Fitting a nanobody to prefoldin subunit alpha

How does a binder cover a surface where greasy and polar side chains lie side by side? This site on prefoldin subunit alpha from Picrophilus torridus mixes leucines and methionines with amides and acids, across two helical stretches and an N-terminal loop. Every structure and binding outcome here comes from prediction, and none has been measured.

Target sequence: MAGNNISGEELIEQANYMKSLIDSLNSRIASLSATLSEANQTLSFLKDNESDNSKQLRIMIGSGIYADATIKKDKFIVPVGSGVFIEEERERTIKRLSENLKDLNDSINRLNQQKKELENNYNMLLMQIQELDNNVRQS

Starting nanobody: EVQLVESGGGLVQAGGSLGLSCSASGLTLILLFMGWYRQAPGKQREFVARITLIMSPKYADTVKGRFTISRDNAKNTVYLQMNSLKPEDTAVYYCSSINVPLTQYWGQGTLVTVSS

The predicted pose of the binder on its target:
């Protein structure tokens, strides 16, 4: 392959592409992790096992003004895809959200593995680019 | 560690077309360059085409405009579409790749015969 003259510029372009893929994976992992965190908080709210089907909250309605609110915990309006919502019982919502949490965790784990492999290859490529650059400067 | 398997070689008449493919296998691969070389009987192996990870192709002058290289990164597969074939294109075509670290790998070759 010395006859093909691998150029440092070609390697840098490919390294930049690999870096952009890593950045994309990081952004996607961050987005899924934020969704996972929100889902965990929601699940904790749903699993709060008080006999009272209502919970009083104080919510801000804007401009620093708060109102007392009561949340009913027996049924919930939940998304089921394609912009469609259904009314669902508390226990069914807990089960659905728990399954979604598992899927989110699995997706995050897969993306982290892909990122780790790509990072390893990216770092090796950077070392090879540096080695080629050193050889040019010393000749 | 990287194994390259070519396919698609054969006999074709001058002016005809033939498609070659090459699949790379091995544990976890990032193939920076995939490409093709050829060797006619009694001649040295010569560069035909190569394509980078970012789909940037290069061609030998003797095949420009007639051959098209492409790759499928998800399948680690490179393709060579050969059009307007000439008898002088007769050769064993070798798949080649470069990976990290910058090491070149070769396939076993596939014979392309172009009859007049």
């Amino acid at each position: 392959m010395a006859g093909n003259n691998i150029s440092g510029e070609e390697l840098i372009e490919q390294a930049n592409y690999m870096k952009s893929l890593i950045d994309s994976l990081n952004s996607r992992i961050a987005s899924l992790s934020a969704t996972l965190s929100e889902a965990n908080q929601t699940l904790s709210f749903l699993k709060d096992n008080e006999s009272d089907n209502s919970k009083q909250l104080r919510i801000m309605i804007g401009s620093g003004i708060y109102a007392d609110a009561t949340i009913k915990k027996d049924k919930f309006i939940v998304p089921v895809g394609s912009g469609v919502f259904i009314e669902e019982e508390r226990e069914r919502t807990i089960k659905r959200l728990s399954e979604n949490l598992k899927d989110l965790n699995d997706s995050i784990n897969r993306l982290n593995q892909q990122k780790k492999e790509l990072e390893n290859n990216y770092n090796m490529l950077l070392m090879q680019i540096q080695e080629l650059d050193n050889n040019v400067r010393q000749s | 560690e990287v194994q390259l398997v070519e396919s698609g070689g054969g006999l074709v008449q001058a002016g005809g077309s033939l498609g070659l493919s090459c699949s790379a296998s091995g544990l976890t691969l990032i193939l920076l360059f995939m490409g093709w070389y050829r060797q006619a009987p009694g001649k040295q192996r010569e560069f035909v085409a190569r394509i980078t990870l970012i789909m940037s192709p290069k061609y030998a002058d003797t095949v420009k405009g007639r051959f098209t290289i492409s790759r499928d990164n998800a399948k680690n597969t490179v393709y060579l579409q050969m059009n307007s074939l000439k008898p002088e294109d007769t050769a064993v075509y070798y798949c080649s790749s470069i990976n990290v670290p910058l090491t070149q790998y070769w396939g076993q070759g596939t014979l392309v015969t172009v009859s007049s």

Numbering runs sequentially along each chain, with no antibody scheme. All mutations are in the binder, mostly in its binding loops, CDR1 to CDR3. Each mutant is built on and compared with the baseline, the best design so far.

Leu32 in CDR1 rests against target Gln14 and Leu125. Is Leu32Thr worth synthesizing for tighter predicted binding?

Result: No, it is predicted to bind worse. The mutant has no reliable placement on the target. Threonine is shorter and more polar, and probably covers Leu125 less well.

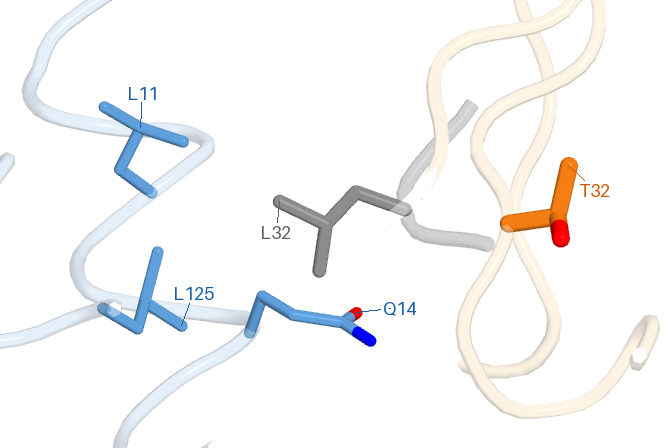
Leu32Thr is shown with target Leu11, Gln14 and Leu125, with the old side chain gray, the new one orange and the target residues blue. Each close-up shows one of several predicted models, with close polar atoms joined by dashes; the text counts only contacts that most of the models share.

Gln104 in CDR3 makes no consistent contact with the target. What happens to predicted affinity when Gln104Phe is introduced?

Result: Computed affinity falls, and the binding geometry becomes uncertain. The contacts do not explain this loss.

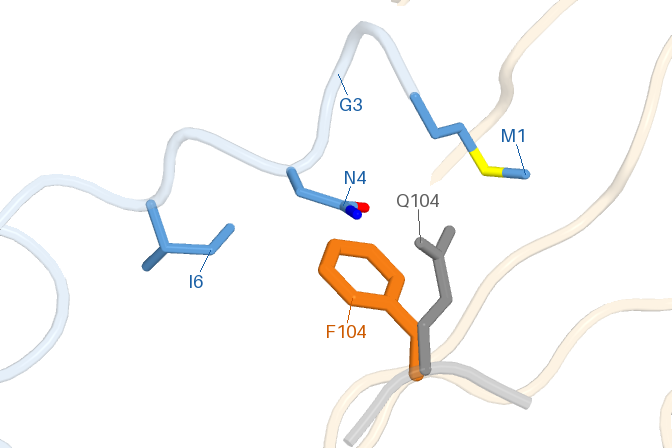
Gln104Phe is shown with target Met1, Gly3, Asn4 and Ile6.

Ile30 in CDR1 lies against target Asn121. Does Ile30Arg reduce modelled binding?

Result: Yes, predicted binding weakens. No dependable complex emerges, but a plausible cause is the cost of burying a charge beside an uncharged part of the helix.

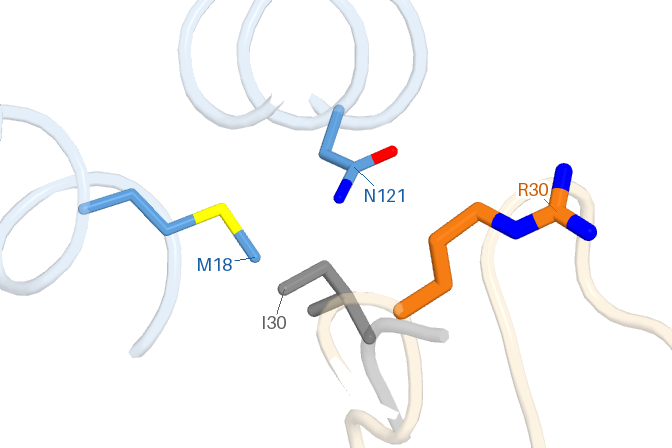
Ile30Arg is shown with target Met18 and Asn121.

Leu32His changes the CDR1 residue touching target Gln14 and Leu125, while Gln104Ala trims a CDR3 residue with no regular partner. Does the pair sacrifice predicted binding strength?

Result: Yes, computed strength is lost, and the new contacts cannot be trusted. Neither mutation is tested alone, although the loss agrees with Leu32Thr in suggesting that position 32 prefers a nonpolar side chain.

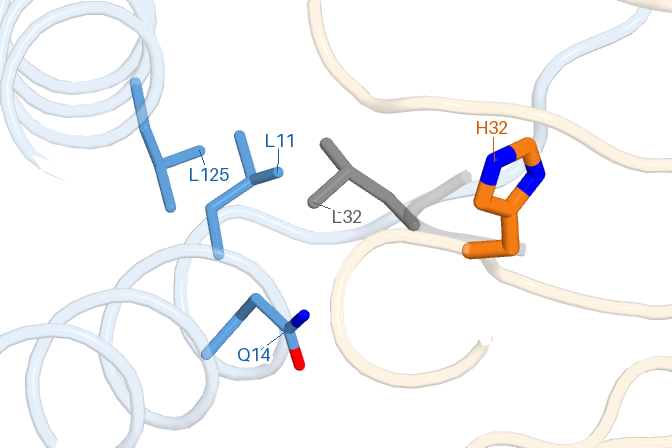
Leu32His is shown with target Leu11, Gln14 and Leu125.

Val100 in CDR3 touches target Met124. Should we expect Val100Pro to boost binding?

Result: No, expect a decline. The prediction settles on no clear arrangement. Proline restricts the backbone and removes its amide hydrogen, which may distort the loop here.

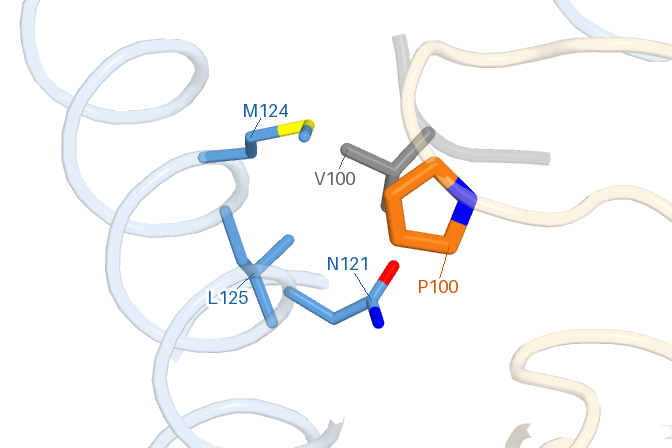
Val100Pro is shown with target Asn121, Met124 and Leu125.

Leu102 in CDR3 spans target Leu11 and Gln128, one from each helical stretch. Is Leu102Gly worth making for tighter predicted binding?

Result: No, weaker binding is expected, and the mutant's position on the target is unclear. Glycine removes the whole side chain, probably giving up hydrophobic packing and loosening the loop.

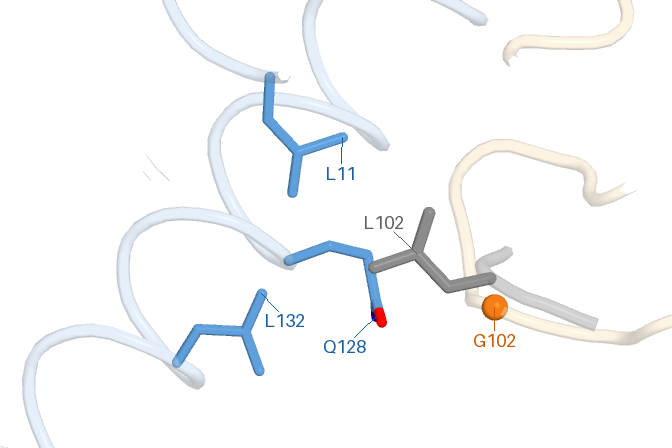
Leu102Gly, overlaid on the baseline's pose, is shown with target Leu11, Gln128 and Leu132.

Ile30 in CDR1 meets target Asn121, and Thr52 in CDR2 meets target Gln14. What happens to computed affinity with Ile30Leu and Thr52Asp together?

Result: Predicted affinity falls, with no trustworthy structure to inspect. Aspartate might be repelled by target Glu10 and Glu13, or leucine's different branching might fit poorly. The two effects cannot be separated.

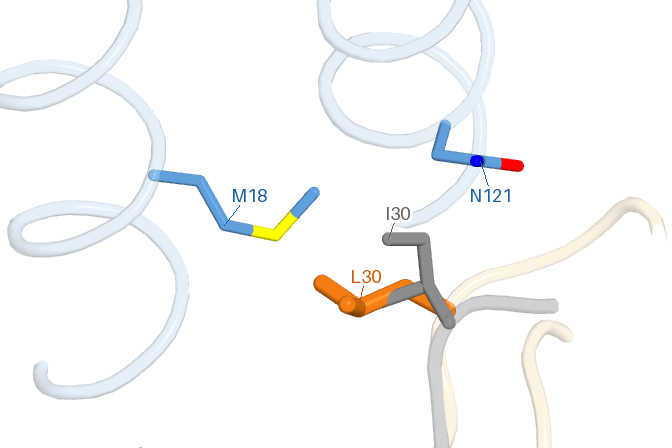
Ile30Leu, overlaid on the baseline's pose, is shown with target Met18 and Asn121.

Ser56 in CDR2 has no lasting contact with the target. Does Ser56Arg reduce predicted binding?

Result: No, modelled binding increases, and this mutant becomes the baseline. Arg56 forms a salt bridge with target Glu13, and binder Arg50 gains a hydrogen bond to the backbone of target Asn5. The long, positive side chain probably helps by reaching an acid that serine cannot.

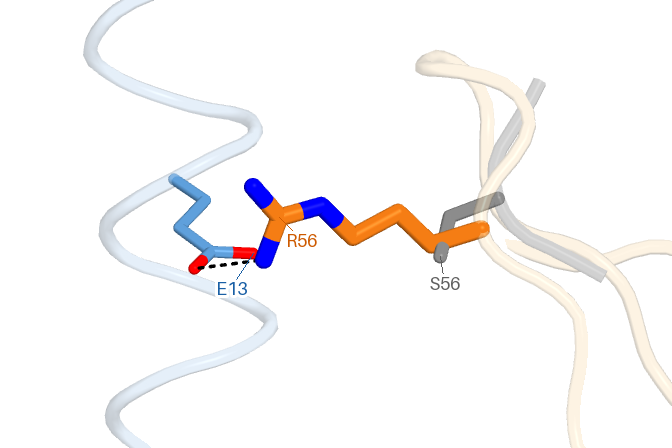
Ser56Arg is shown with target Glu13.

Ile54 in CDR2 leans on target Glu13 and Tyr17. Does Ile54Ser sacrifice computed binding strength?

Result: No, predicted strength improves, and Ser54 joins Arg56 in the baseline. Serine still touches Tyr17 and hydrogen bonds to target Gln14, through both backbone and side chain. Binder Thr52 also gains a hydrogen bond to Gln14, while binder Leu32 and Phe33 lose their packing on target Gln14 and Glu10, respectively. A small hydroxyl side chain seems to let CDR2 satisfy the glutamine's amide, outweighing the lost packing.

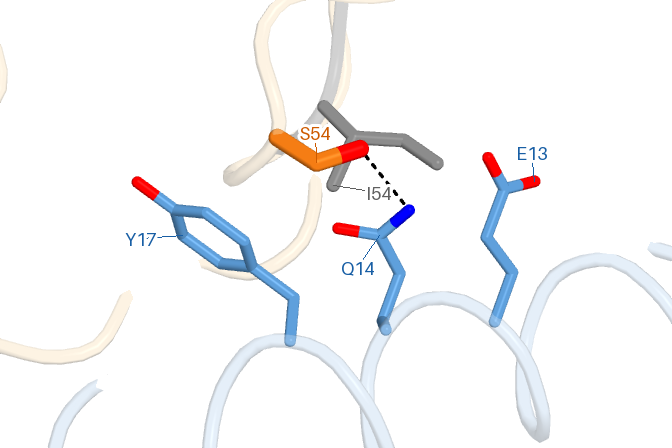
Ile54Ser is shown with target Glu13, Gln14 and Tyr17.

Ser54 in CDR2 now bonds to target Gln14 and touches Tyr17, while Leu102 in CDR3 covers target Leu11 and Gln128. Should we expect Ser54Thr with Leu102Val to boost binding?

Result: No, expect a large decline. The mutant cannot be placed with confidence. Both new side chains branch close to the backbone: threonine may crowd the bonds to Gln14, and valine may fall short of Leu11. Either or both could be responsible.

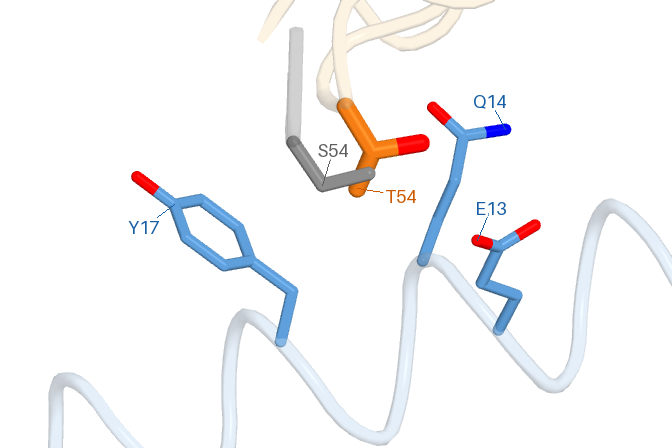
Ser54Thr is shown with target Glu13, Gln14 and Tyr17.

Thr52 in CDR2 touches and hydrogen bonds to target Gln14, and Pro101 in CDR3 sits against target Met124 and Gln128. Is Thr52Ser with Pro101Leu worth synthesizing for tighter predicted binding?

Result: Yes, the prediction suggests it is, and both mutations enter the baseline. Ser52 keeps the interactions with Gln14, while Leu101 keeps Met124 but leaves Gln128. In CDR1, Leu29 now reaches target Met124, and Ile30 gains a backbone hydrogen bond to target Asn121. The gain may come from the loops settling differently, but neither mutation can take sole credit.

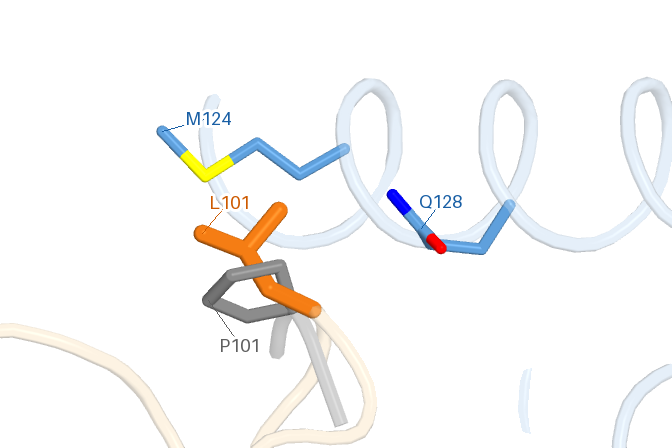
Pro101Leu is shown with target Met124 and Gln128.

Ile30 in CDR1 now holds target Asn121 by both packing and a backbone hydrogen bond. What happens to predicted affinity with Ile30Met?

Result: Computed affinity holds about steady, so the baseline keeps Ile30. Met30 preserves both interactions and adds target Met18 and Leu118, and binder Leu101 picks up target Gln128. However, framework Tyr37 loses target Asn4 and binder Val100 loses target Leu125, which may cancel the gains. Tolerance of methionine suggests that arginine's problem here is charge more than length.

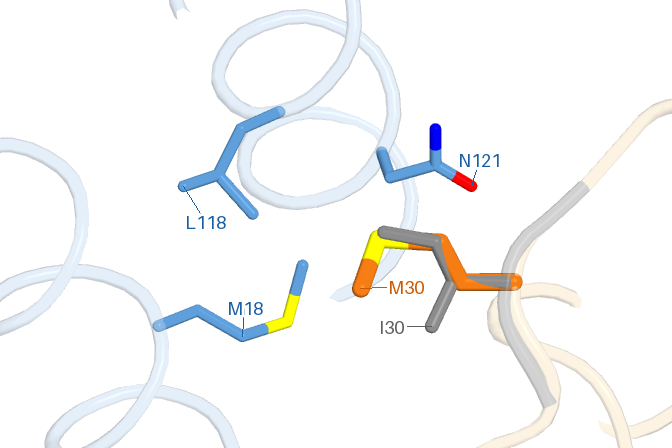
Ile30Met is shown with target Met18, Leu118 and Asn121.

Leu53 in CDR2 nestles against target Tyr17 and Met18 and makes a backbone hydrogen bond to Gln14. Does Leu53Tyr reduce modelled binding?

Result: No, predicted binding holds, and the baseline is unchanged. Tyr53 makes the same contacts, and binder Ile30 gains one with target Met18. The ring apparently covers this patch about as well as leucine, and the backbone bond needs no particular side chain.

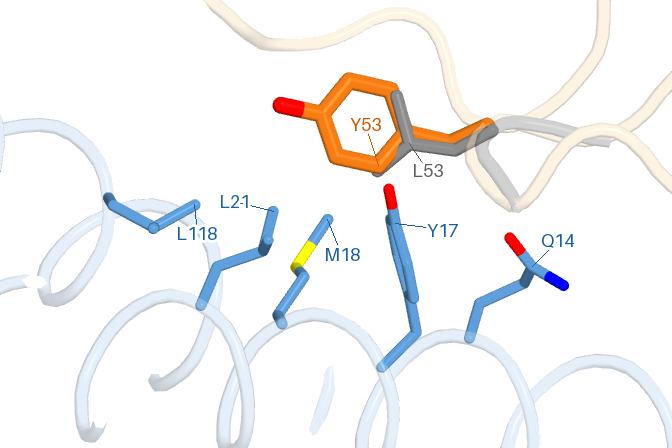
Leu53Tyr is shown with target Gln14, Tyr17, Met18, Leu21 and Leu118.

Lys58 in CDR2 hydrogen bonds to the backbone of target Gly3. Does Lys58Phe sacrifice predicted binding strength?

Result: No, computed strength is roughly preserved, and Lys58 stays in the baseline. Phe58 lies against Gly3 without the bond, and binder Tyr37 loses its hold on target Asn4. The target's N-terminal loop may accept packing in exchange for polar contacts.

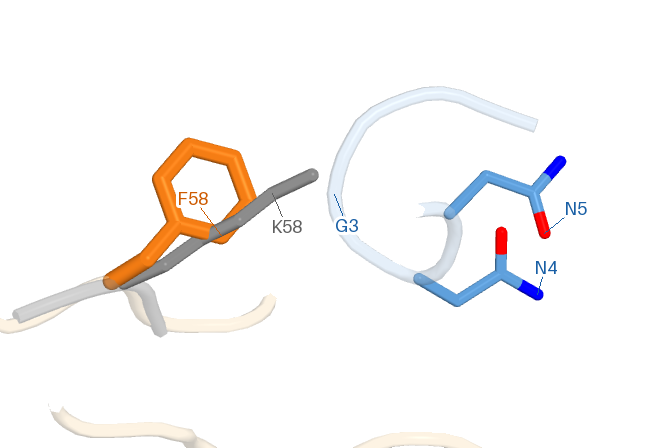
Lys58Phe is shown with target Gly3, Asn4 and Asn5.

Leu101 in CDR3 contacts target Met124. Should we expect Leu101Ile to boost binding?

Result: No, expect little change, and the baseline retains leucine. Ile101 touches both Met124 and Gln128 of the target. Binder Val100 trades target Leu125 for Met18, and binder Tyr37 parts from target Asn4. The isomer seems to redistribute contacts without a net gain.

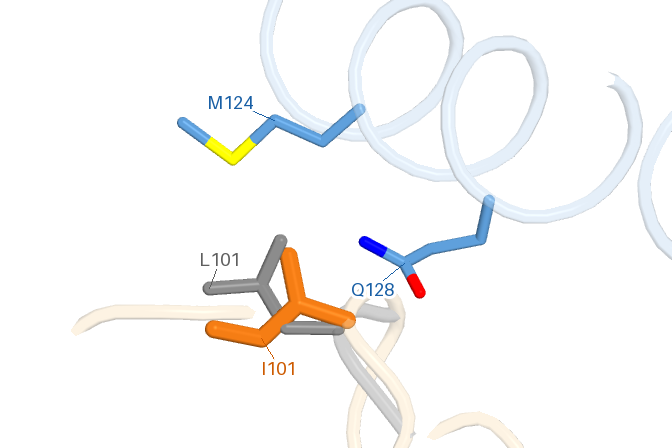
Leu101Ile is shown with target Met124 and Gln128.

Val100 in CDR3 now sits among target Asn121, Met124 and Leu125. Is Val100Thr worth making for tighter predicted binding?

Result: Probably not; modelled binding looks unchanged, and valine stays. Thr100 touches target Met18 and Asn121 and hydrogen bonds to the latter, but leaves Met124 and Leu125. Binder Leu53 also loses target Met18. Threonine has nearly valine's shape, and its new bond may repay the lost hydrophobic contact.

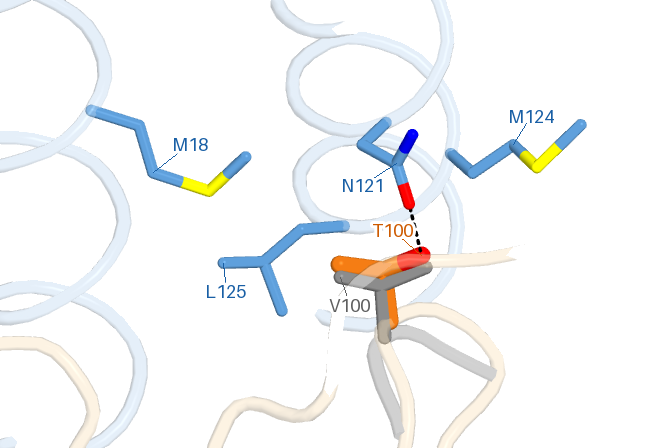
Val100Thr is shown with target Met18, Asn121, Met124 and Leu125.

The best design overall carries Thr52Ser, Ile54Ser, Ser56Arg and Pro101Leu. It is predicted to bind far better than the starting nanobody, with moderate confidence in the modelled interface.

Final sequence: EVQLVESGGGLVQAGGSLGLSCSASGLTLILLFMGWYRQAPGKQREFVARISLSMRPKYADTVKGRFTISRDNAKNTVYLQMNSLKPEDTAVYYCSSINVLLTQYWGQGTLVTVSS

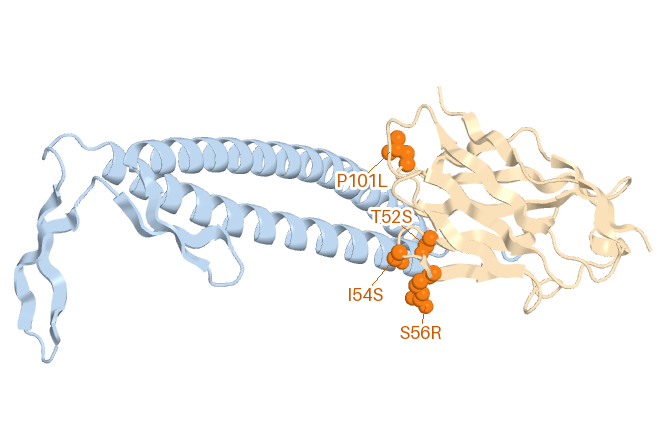
The whole final complex is shown with the target pale blue, the binder pale orange and the side chains that differ from the start as orange spheres.

In the binder's CDR2, the predictions favor a positive side chain at 56 for target Glu13 and small hydroxyl side chains at 52 and 54 for target Gln14. Between the serines, either leucine or tyrosine at 53 covers target Tyr17 and Met18. Binder Arg50, never varied, pairs with target Glu10 and bonds to the N-terminal loop, beside which position 58 accepts lysine or phenylalanine.

In CDR1 and CDR3, they favor mostly nonpolar side chains: leucine at 32 and 102 for target Leu125 and Leu11, isoleucine or methionine at 30 and valine or threonine at 100 beside target Asn121, and leucine or isoleucine at 101 for target Met124. They argue against arginine at 30, polar replacements at 32, proline at 100, glycine at 102 and phenylalanine at 104. Ile30Leu with Thr52Asp and, especially, Ser54Thr with Leu102Val are disfavored as pairs. Judge each new contact against the whole interface, since a gain in one place often comes with a loss in another.